# Binder notebook: a nanobody against the transcriptional regulator WhiB

The target is the transcriptional regulator WhiB from Actinomycetota; the sequence used may be one domain of it.

Target sequence: MIGAPVIDLTVTPWREAAACLDVIDEVSFFPDQEDLVGMARAKAVCATCPVAAECLTWAIDTNQAEGVWGGHTPKERRAIRRRWLEEIEQAS

Starting nanobody, numbered sequentially along the chain: QVQLQESGGGLVQAGGSLRLSCAASGNVSSILYMGWYRQAPGKEREFVAGIIVSYIFDADSVKGRFTISRDNAKNTVYLQMNSLKPEDTAVYYCAAYSYSDRRYYWGQGTQVTVSS

The predicted pose of the binder on its target:
Amino acid sequence: MIGAPVIDLTVTPWREAAACLDVIDEVSFFPDQEDLVGMARAKAVCATCPVAAECLTWAIDTNQAEGVWGGHTPKERRAIRRRWLEEIEQAS
Amino acid sequence: QVQLQESGGGLVQAGGSLRLSCAASGNVSSILYMGWYRQAPGKEREFVAGIIVSYIFDADSVKGRFTISRDNAKNTVYLQMNSLKPEDTAVYYCAAYSYSDRRYYWGQGTQVTVSS
């Protein structure tokens, strides 16, 4: 992305341990939605990541529209976020 | 603010089981994620298992032995630890991410000691 978002390390300290940093030049984490092979490759890297849970949490919190985060596609994350918002509404 | 209180730690023989609990209190309605981490003496804190709504993460080193679950009505997560090994000896910490506060909260930890 042109102009990466400003990262506050006190908010996302887990980024330094992310497995994707080791292979960012070789594996795309923003494959097209029709690119099933690209999605699988990104997910395989995330499967080895010690901070996948934190990565996914951040992506849901910030409602990231694109990319594979914490081993999850945009469609998967939208479904998780929808269920979470339903739980909040019922608890209130 | 969110407060977390772990319980259920203790001494157990190898092959045994323990169940840890983490109760959340305070402003709990916005908790998105809860998880367990552990830190053995002289080692970095490491991820054990976590849960976002109903989605479960677990570390390879505990797969098949540890199970995380959540009781939404009590705002409590549990870590069922089976087939314990001496390598599981550590202080276990509960963490929760609050969407409204946009930060992680941590418990004070509970000691788990597995003797051979």

Every structure, contact and shift in binding below is computed, by a model that judges predicted interfaces; nothing here is measured.

## S30→I

S30 sits in CDR1 of the binder, at the fringe of the interface, where it only grazes the target's W84. The replacement trades a small polar side chain for a larger, greasy one.

The S30→I variant's affinity probably sinks below the baseline's, so the starting design stays in place. I30 still only grazes W84, and the contacts do not explain the loss. One possibility is that the added hydrophobic surface stays largely exposed to water.

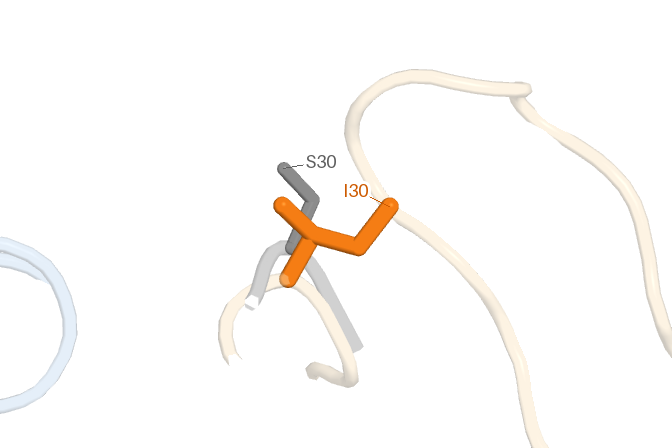
Close-up of S30→I, with the old side chain in gray and the new one in orange; target residues would be blue, but none is close enough to be drawn. The close-ups each come from a single predicted structure, whose polar contacts are dashed; the discussion ignores those that don't recur across predictions.

## Y99→S

Y99 is a CDR3 residue. In the baseline its side chain rests against D61 and W84 of the target. Serine keeps a hydroxyl but gives up the aromatic ring.

Probably, Y99→S leaves the binder binding the target far less tightly, and the baseline is unchanged. The model cannot settle on a placement for S99 at the interface. The likely reason is that a small polar group makes a poor substitute for an aromatic ring beside W84.

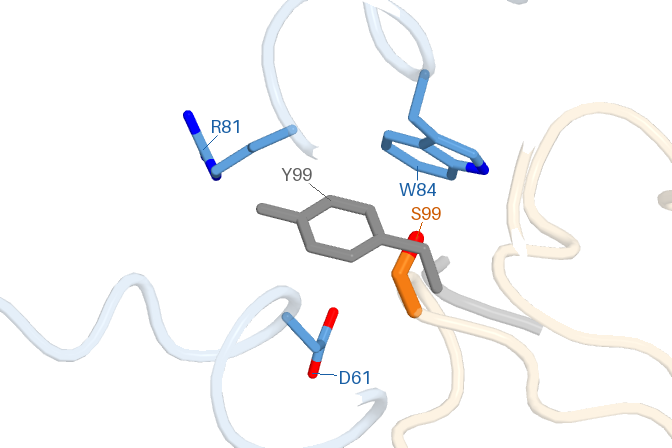
Close-up of Y99→S, with the target's D61, R81 and W84.

## I52→A

I52, in CDR2, packs against L56 and T57 on one of the target's helices. Alanine is also hydrophobic, but much smaller.

Following I52→A, this binder will, by prediction, bind the target far less tightly. The starting design remains the baseline. No reliable position emerges for A52, so its new contacts cannot be read. The loss fits a simple inference: alanine is too short to fill the space isoleucine occupies against the helix.

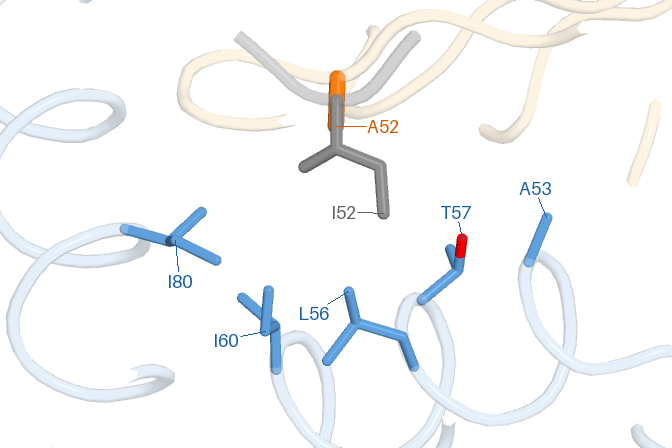
Close-up of I52→A, laid onto the earlier design's pose, with the target's A53, L56, T57, I60 and I80.

## S30→M with Y104→F

Two replacements arrive together. S30 in CDR1 only grazes the target's W84, and Y104 in CDR3 lightly brushes E54 and T57. Methionine brings a long hydrophobic side chain to position 30, while phenylalanine keeps the ring at 104 and drops its hydroxyl.

With both installed, the binder is predicted to prove a far inferior one, and the baseline holds. Neither new residue gets a dependable placement. Exposed hydrophobic surface at 30 and the missing hydroxyl near the charged E54 could each contribute, but the pair cannot be separated.

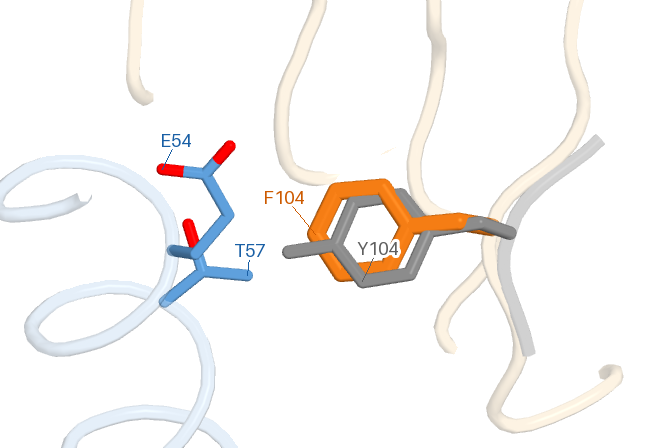
Close-up of Y104→F, with the target's E54 and T57.

## F57→M

F57 is a CDR2 residue whose ring spreads over A52, A53, L56 and H72 of the target. Methionine is still hydrophobic, but slimmer and more flexible.

With F57→M, the binder appears to bind the target more tightly, and this variant becomes the baseline. M57 packs on A53 alone, while the binder's I52 now also reaches the target's I80. Fewer contacts at 57 do not obviously explain a gain. Perhaps the slimmer side chain lets its neighbors settle better.

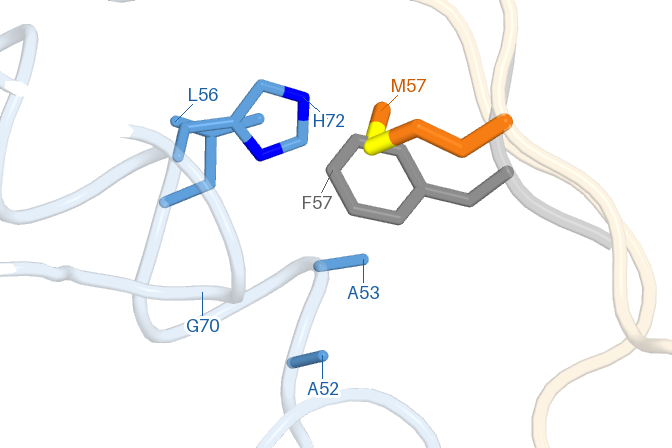
Close-up of F57→M, with the target's A52, A53, L56, G70 and H72.

## S54→D

S54, also in CDR2, makes a hydrogen bond to the target's R83. Aspartate is a little larger and carries a negative charge.

In silico, the S54→D variant's affinity improves over the baseline's, and D54 is carried forward alongside M57. The hydrogen bond to R83 gives way to a salt bridge with the same residue. The probable reason is charge: an acid suits a basic arginine better than a neutral hydroxyl does.

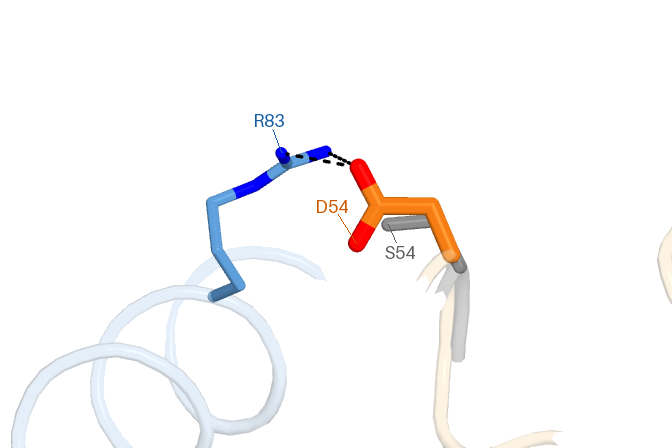
Close-up of S54→D, with the target's R83.

## I56→T with Y99→T

I56 lies in CDR2 and makes no steady contact with the target. Y99, in CDR3, now packs on W84 and I88. Both become threonine, which is small and partly polar.

The double variant's affinity probably sinks far below the baseline's, so neither replacement is kept. The model commits to no placement for either threonine. Y99 has the contacts to lose, which makes its replacement the likelier source of trouble, but this pair alone cannot show that.

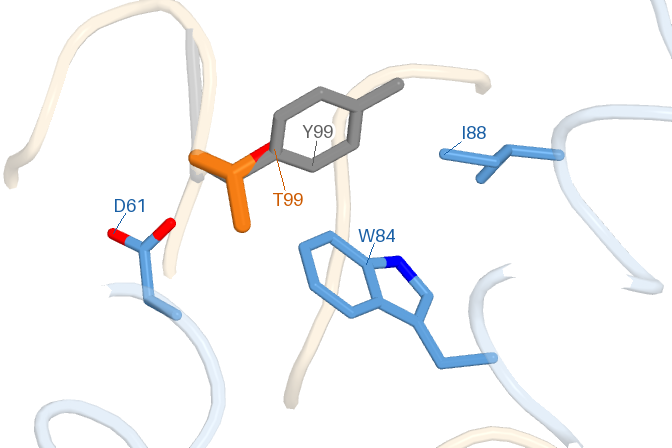
Close-up of Y99→T, laid onto the earlier design's pose, with the target's D61, W84 and I88.

## V53→R with Y97→L

V53 in CDR2 packs on R83, W84 and E87 of the target. Y97 in CDR3 packs on T57 and D61 and also hydrogen-bonds to D61. Arginine makes position 53 long and positive; leucine keeps 97 hydrophobic but removes its ring and hydroxyl.

Probably, this pair leaves the binder binding the target far less tightly, and the baseline stands. Neither new side chain is placed with any certainty. Arginine puts positive charge near the target's R83, and leucine cannot hydrogen-bond to D61. Either could hurt, and their shares remain unknown.

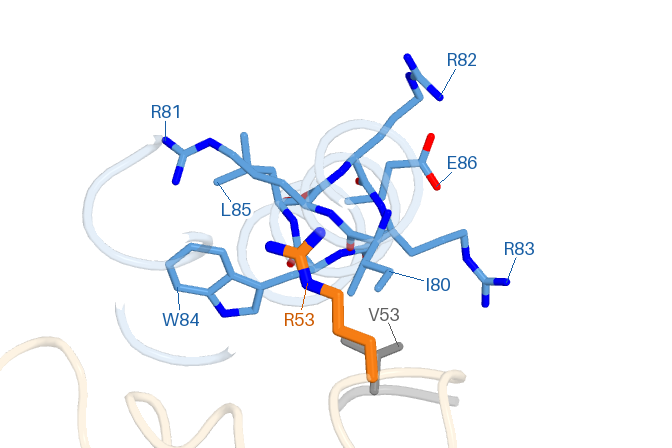
Close-up of V53→R, laid onto the earlier design's pose, with the target's I80, R81, R82, R83, W84, L85 and E86.

## Y99→T

Here the threonine at 99 is tried alone, with I56 left intact. The baseline's Y99 packs on the target's W84 and I88.

Following Y99→T, this binder will, by prediction, bind the target far less tightly; Y99 stays. T99 has no trustworthy position at the interface. This replacement is therefore enough for a large predicted loss without any change at 56. As with serine, a small polar side chain probably serves poorly where a ring met W84.

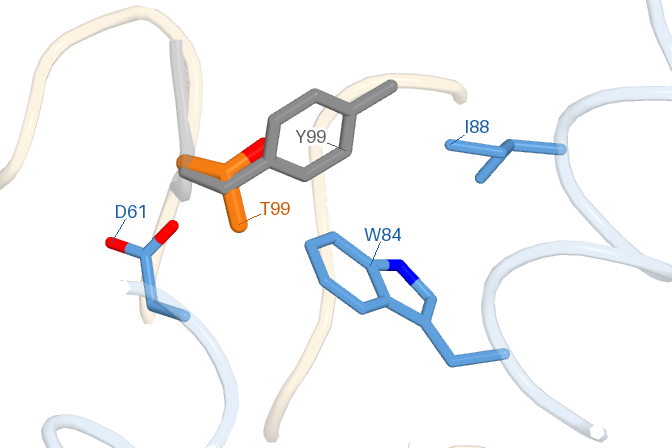
Close-up of the single replacement Y99→T, laid onto the earlier design's pose, with the target's D61, W84 and I88.

## R102→T

R102 in CDR3 forms a salt bridge with the target's D61. Threonine is shorter and uncharged, so it cannot keep that bond.

With R102→T installed, the binder is predicted to prove an equivalent one, and the baseline keeps its arginine. T102 makes no steady contact with the target. The salt bridge thus seems to add little overall, perhaps because drawing two charged groups out of water costs about as much as their attraction returns.

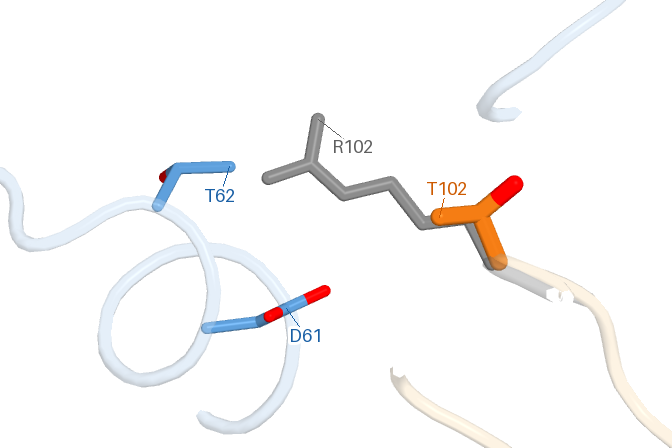
Close-up of R102→T, with the target's D61 and T62.

## D54→Q

D54 is the CDR2 acid that now forms a salt bridge with the target's R83. Glutamine is longer and neutral.

With D54→Q, the binder appears to bind the target far less tightly, so the aspartate remains. Q54 still packs on R83 but has no salt bridge, and I52 gains packing on T57. Losing the charge probably matters. It may not be the whole story, since the neutral serine once here trailed aspartate by less; glutamine's extra length may also fit badly.

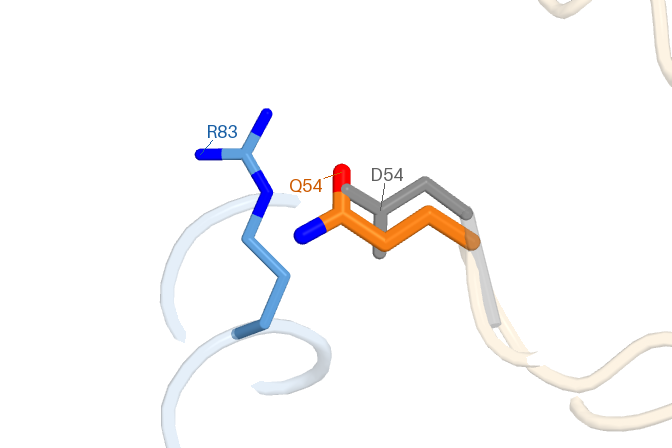
Close-up of D54→Q, with the target's R83.

## V53→G

V53 packs on the target's R83, W84 and E87. Glycine removes its side chain altogether.

In silico, the V53→G variant's affinity declines far below the baseline's, and V53 stays. G53 merely skims E87. Nearby, D54 now packs on R83 but also sits close to E87, an acid beside an acid, while M57 picks up L56. The likeliest cause is the loss of valine's hydrophobic packing, which the new contacts do not repay.

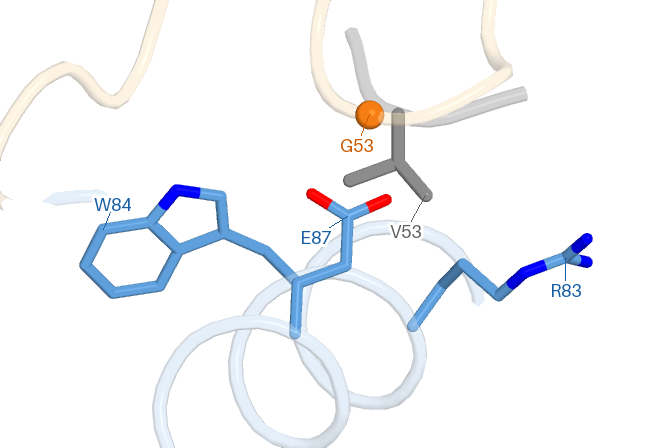
Close-up of V53→G, with the target's R83, W84 and E87.

## V53→H with Y97→P

The same two positions change together again. V53 packs on R83, W84 and E87, and Y97 packs on T57 and D61 with a hydrogen bond to D61. Histidine is bulkier and more polar than valine; proline is rigid and has no hydroxyl.

The double variant's affinity probably sinks far below the baseline's, and both original residues stay. Neither newcomer is placed convincingly. Position 53 has already proved sensitive by itself in the predictions, so histidine may account for much of the loss, but the effect of proline at 97 is not isolated.

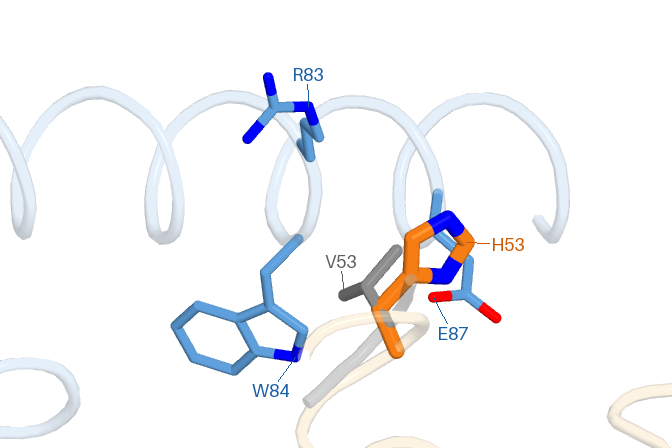
Close-up of V53→H, with the target's R83, W84 and E87.

## Y55→V with D101→E

Y55 in CDR2 packs on the target's H72 and I80 and hydrogen-bonds to H72. D101 in CDR3 has no steady target contact. Valine is compact and hydrophobic; glutamate keeps the negative charge on a longer side chain.

Probably, the pair leaves the binder binding the target more tightly, and both replacements enter the baseline. V55 packs on I80 and gives up H72, while E101 still makes no steady contact. V53 shifts from E87 onto I80, I52 trades L56 and I80 for A53, and D54 adds packing on R83. Hydrophobic side chains gathering on I80 may explain the gain, though the pair leaves the credit unassigned.

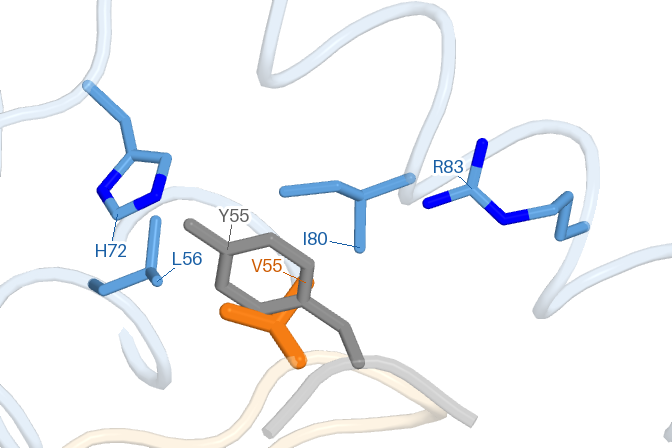
Close-up of Y55→V, with the target's L56, H72, I80 and R83.

## D54→S with Y99→G

D54 packs on R83 and forms a salt bridge with it; Y99 packs on W84 and I88. Serine removes the charge at 54, and glycine removes the whole side chain at 99.

Following this pair, the binder will, by prediction, bind the target about as tightly as the baseline, which is kept. S54 hydrogen-bonds to R83, and G99 just touches D61 and W84. The backbone of I31 gains a hydrogen bond to W84, and I52 and M57 both reach L56. These gains may offset the losses, but the contacts do not settle why glycine is tolerated here when serine and threonine were not.

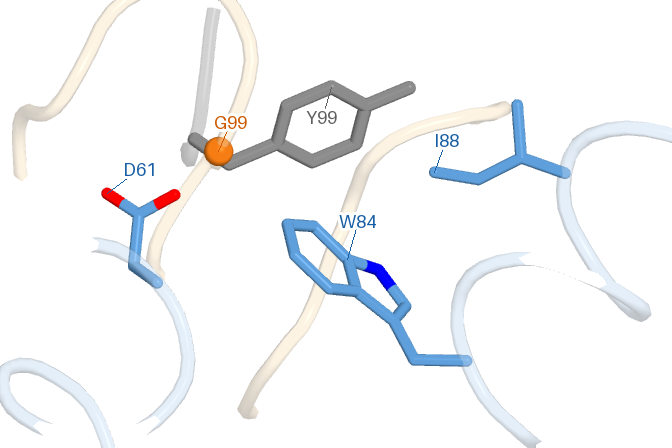
Close-up of Y99→G, with the target's D61, W84 and I88.

## L32→P with Y99→E

L32 in CDR1 packs on T57, I60, D61 and W84, while Y99 packs on W84 and I88. Proline is smaller and more rigid than leucine; glutamate brings a negative charge to 99.

With both installed, the binder is predicted to prove a far inferior one, and the baseline is unchanged. P32 keeps only W84. E99 still packs on W84 and I88 but sits near D61, another acid. Y33 loses T57, and K74 loses its salt bridge with E87. I52 gains L56 and W84, and the side chain of R102 hydrogen-bonds to the backbone of D61. Lost packing and acid-acid repulsion both probably count, in unknown proportion.

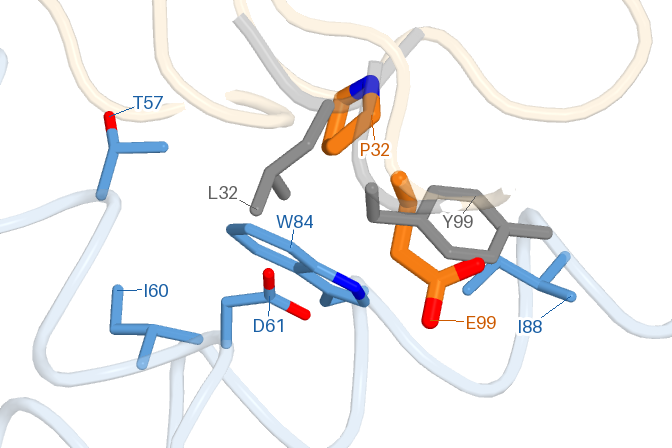
Close-up of L32→P and Y99→E, with the target's T57, I60, D61, W84 and I88.

## Y99→R

Y99 again starts from its packing on W84 and I88. Arginine is long and positively charged, and could pair with a nearby acid.

With Y99→R, the binder appears to bind the target less tightly, so Y99 is retained. R99 does form a salt bridge with D61 and packs on D61 and W84, but it loses I88 and comes close to R81, which is also positive. That repulsion, together with the lost ring, probably outweighs the new salt bridge.

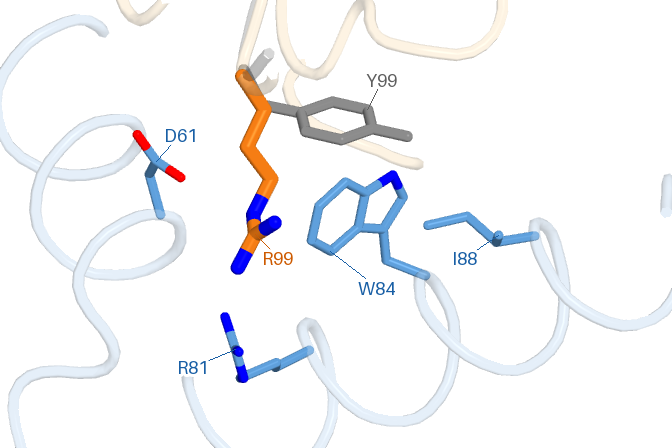
Close-up of Y99→R, with the target's D61, R81, W84 and I88.

## The best design

The best design carries F57→M, S54→D, Y55→V and D101→E, and is predicted to bind far more tightly than the starting nanobody.

Final sequence: QVQLQESGGGLVQAGGSLRLSCAASGNVSSILYMGWYRQAPGKEREFVAGIIVDVIMDADSVKGRFTISRDNAKNTVYLQMNSLKPEDTAVYYCAAYSYSERRYYWGQGTQVTVSS

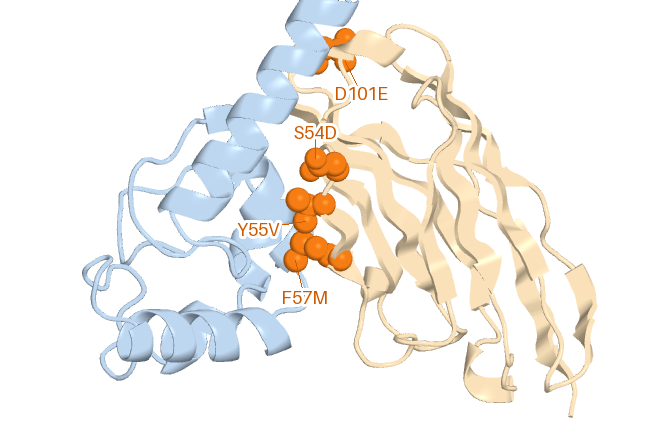
The whole final complex, with the target in pale blue, the binder in pale orange, and the side chains that differ from the start as orange spheres.

## What this target wants from a binder

The predictions favor a hydrophobic CDR2 set against the target's helices. I52 needs its bulk, since alanine costs a great deal. V53 should stay compact and hydrophobic: glycine alone is a large loss, and arginine and histidine fare no better in pairs. Methionine beats phenylalanine at 57. Valine at 55 looks favorable against I80, though it arrived with D101→E.

At 54, aspartate facing R83 is the favored choice over serine, and glutamine is a poor one. Serine drew level only alongside Y99→G, so the value of the charge may depend on its surroundings.

In CDR3, tyrosine at 99 is the safest choice beside W84 and I88. Serine, threonine and arginine all lose on their own, while glycine held level only in a pair. Y97, which packs on T57 and hydrogen-bonds to D61, looks worth keeping, as does L32 in CDR1 with its broad packing around W84, but neither was tested alone. R102 appears replaceable despite its salt bridge with D61.

What to avoid follows from the target's charges: more acid near D61 or E87, and more base near R81 and R83. Extra hydrophobic bulk at position 30 is also disfavored, most clearly for isoleucine. A new salt bridge is no guarantee of a gain; the predictions reward it when it costs little existing packing.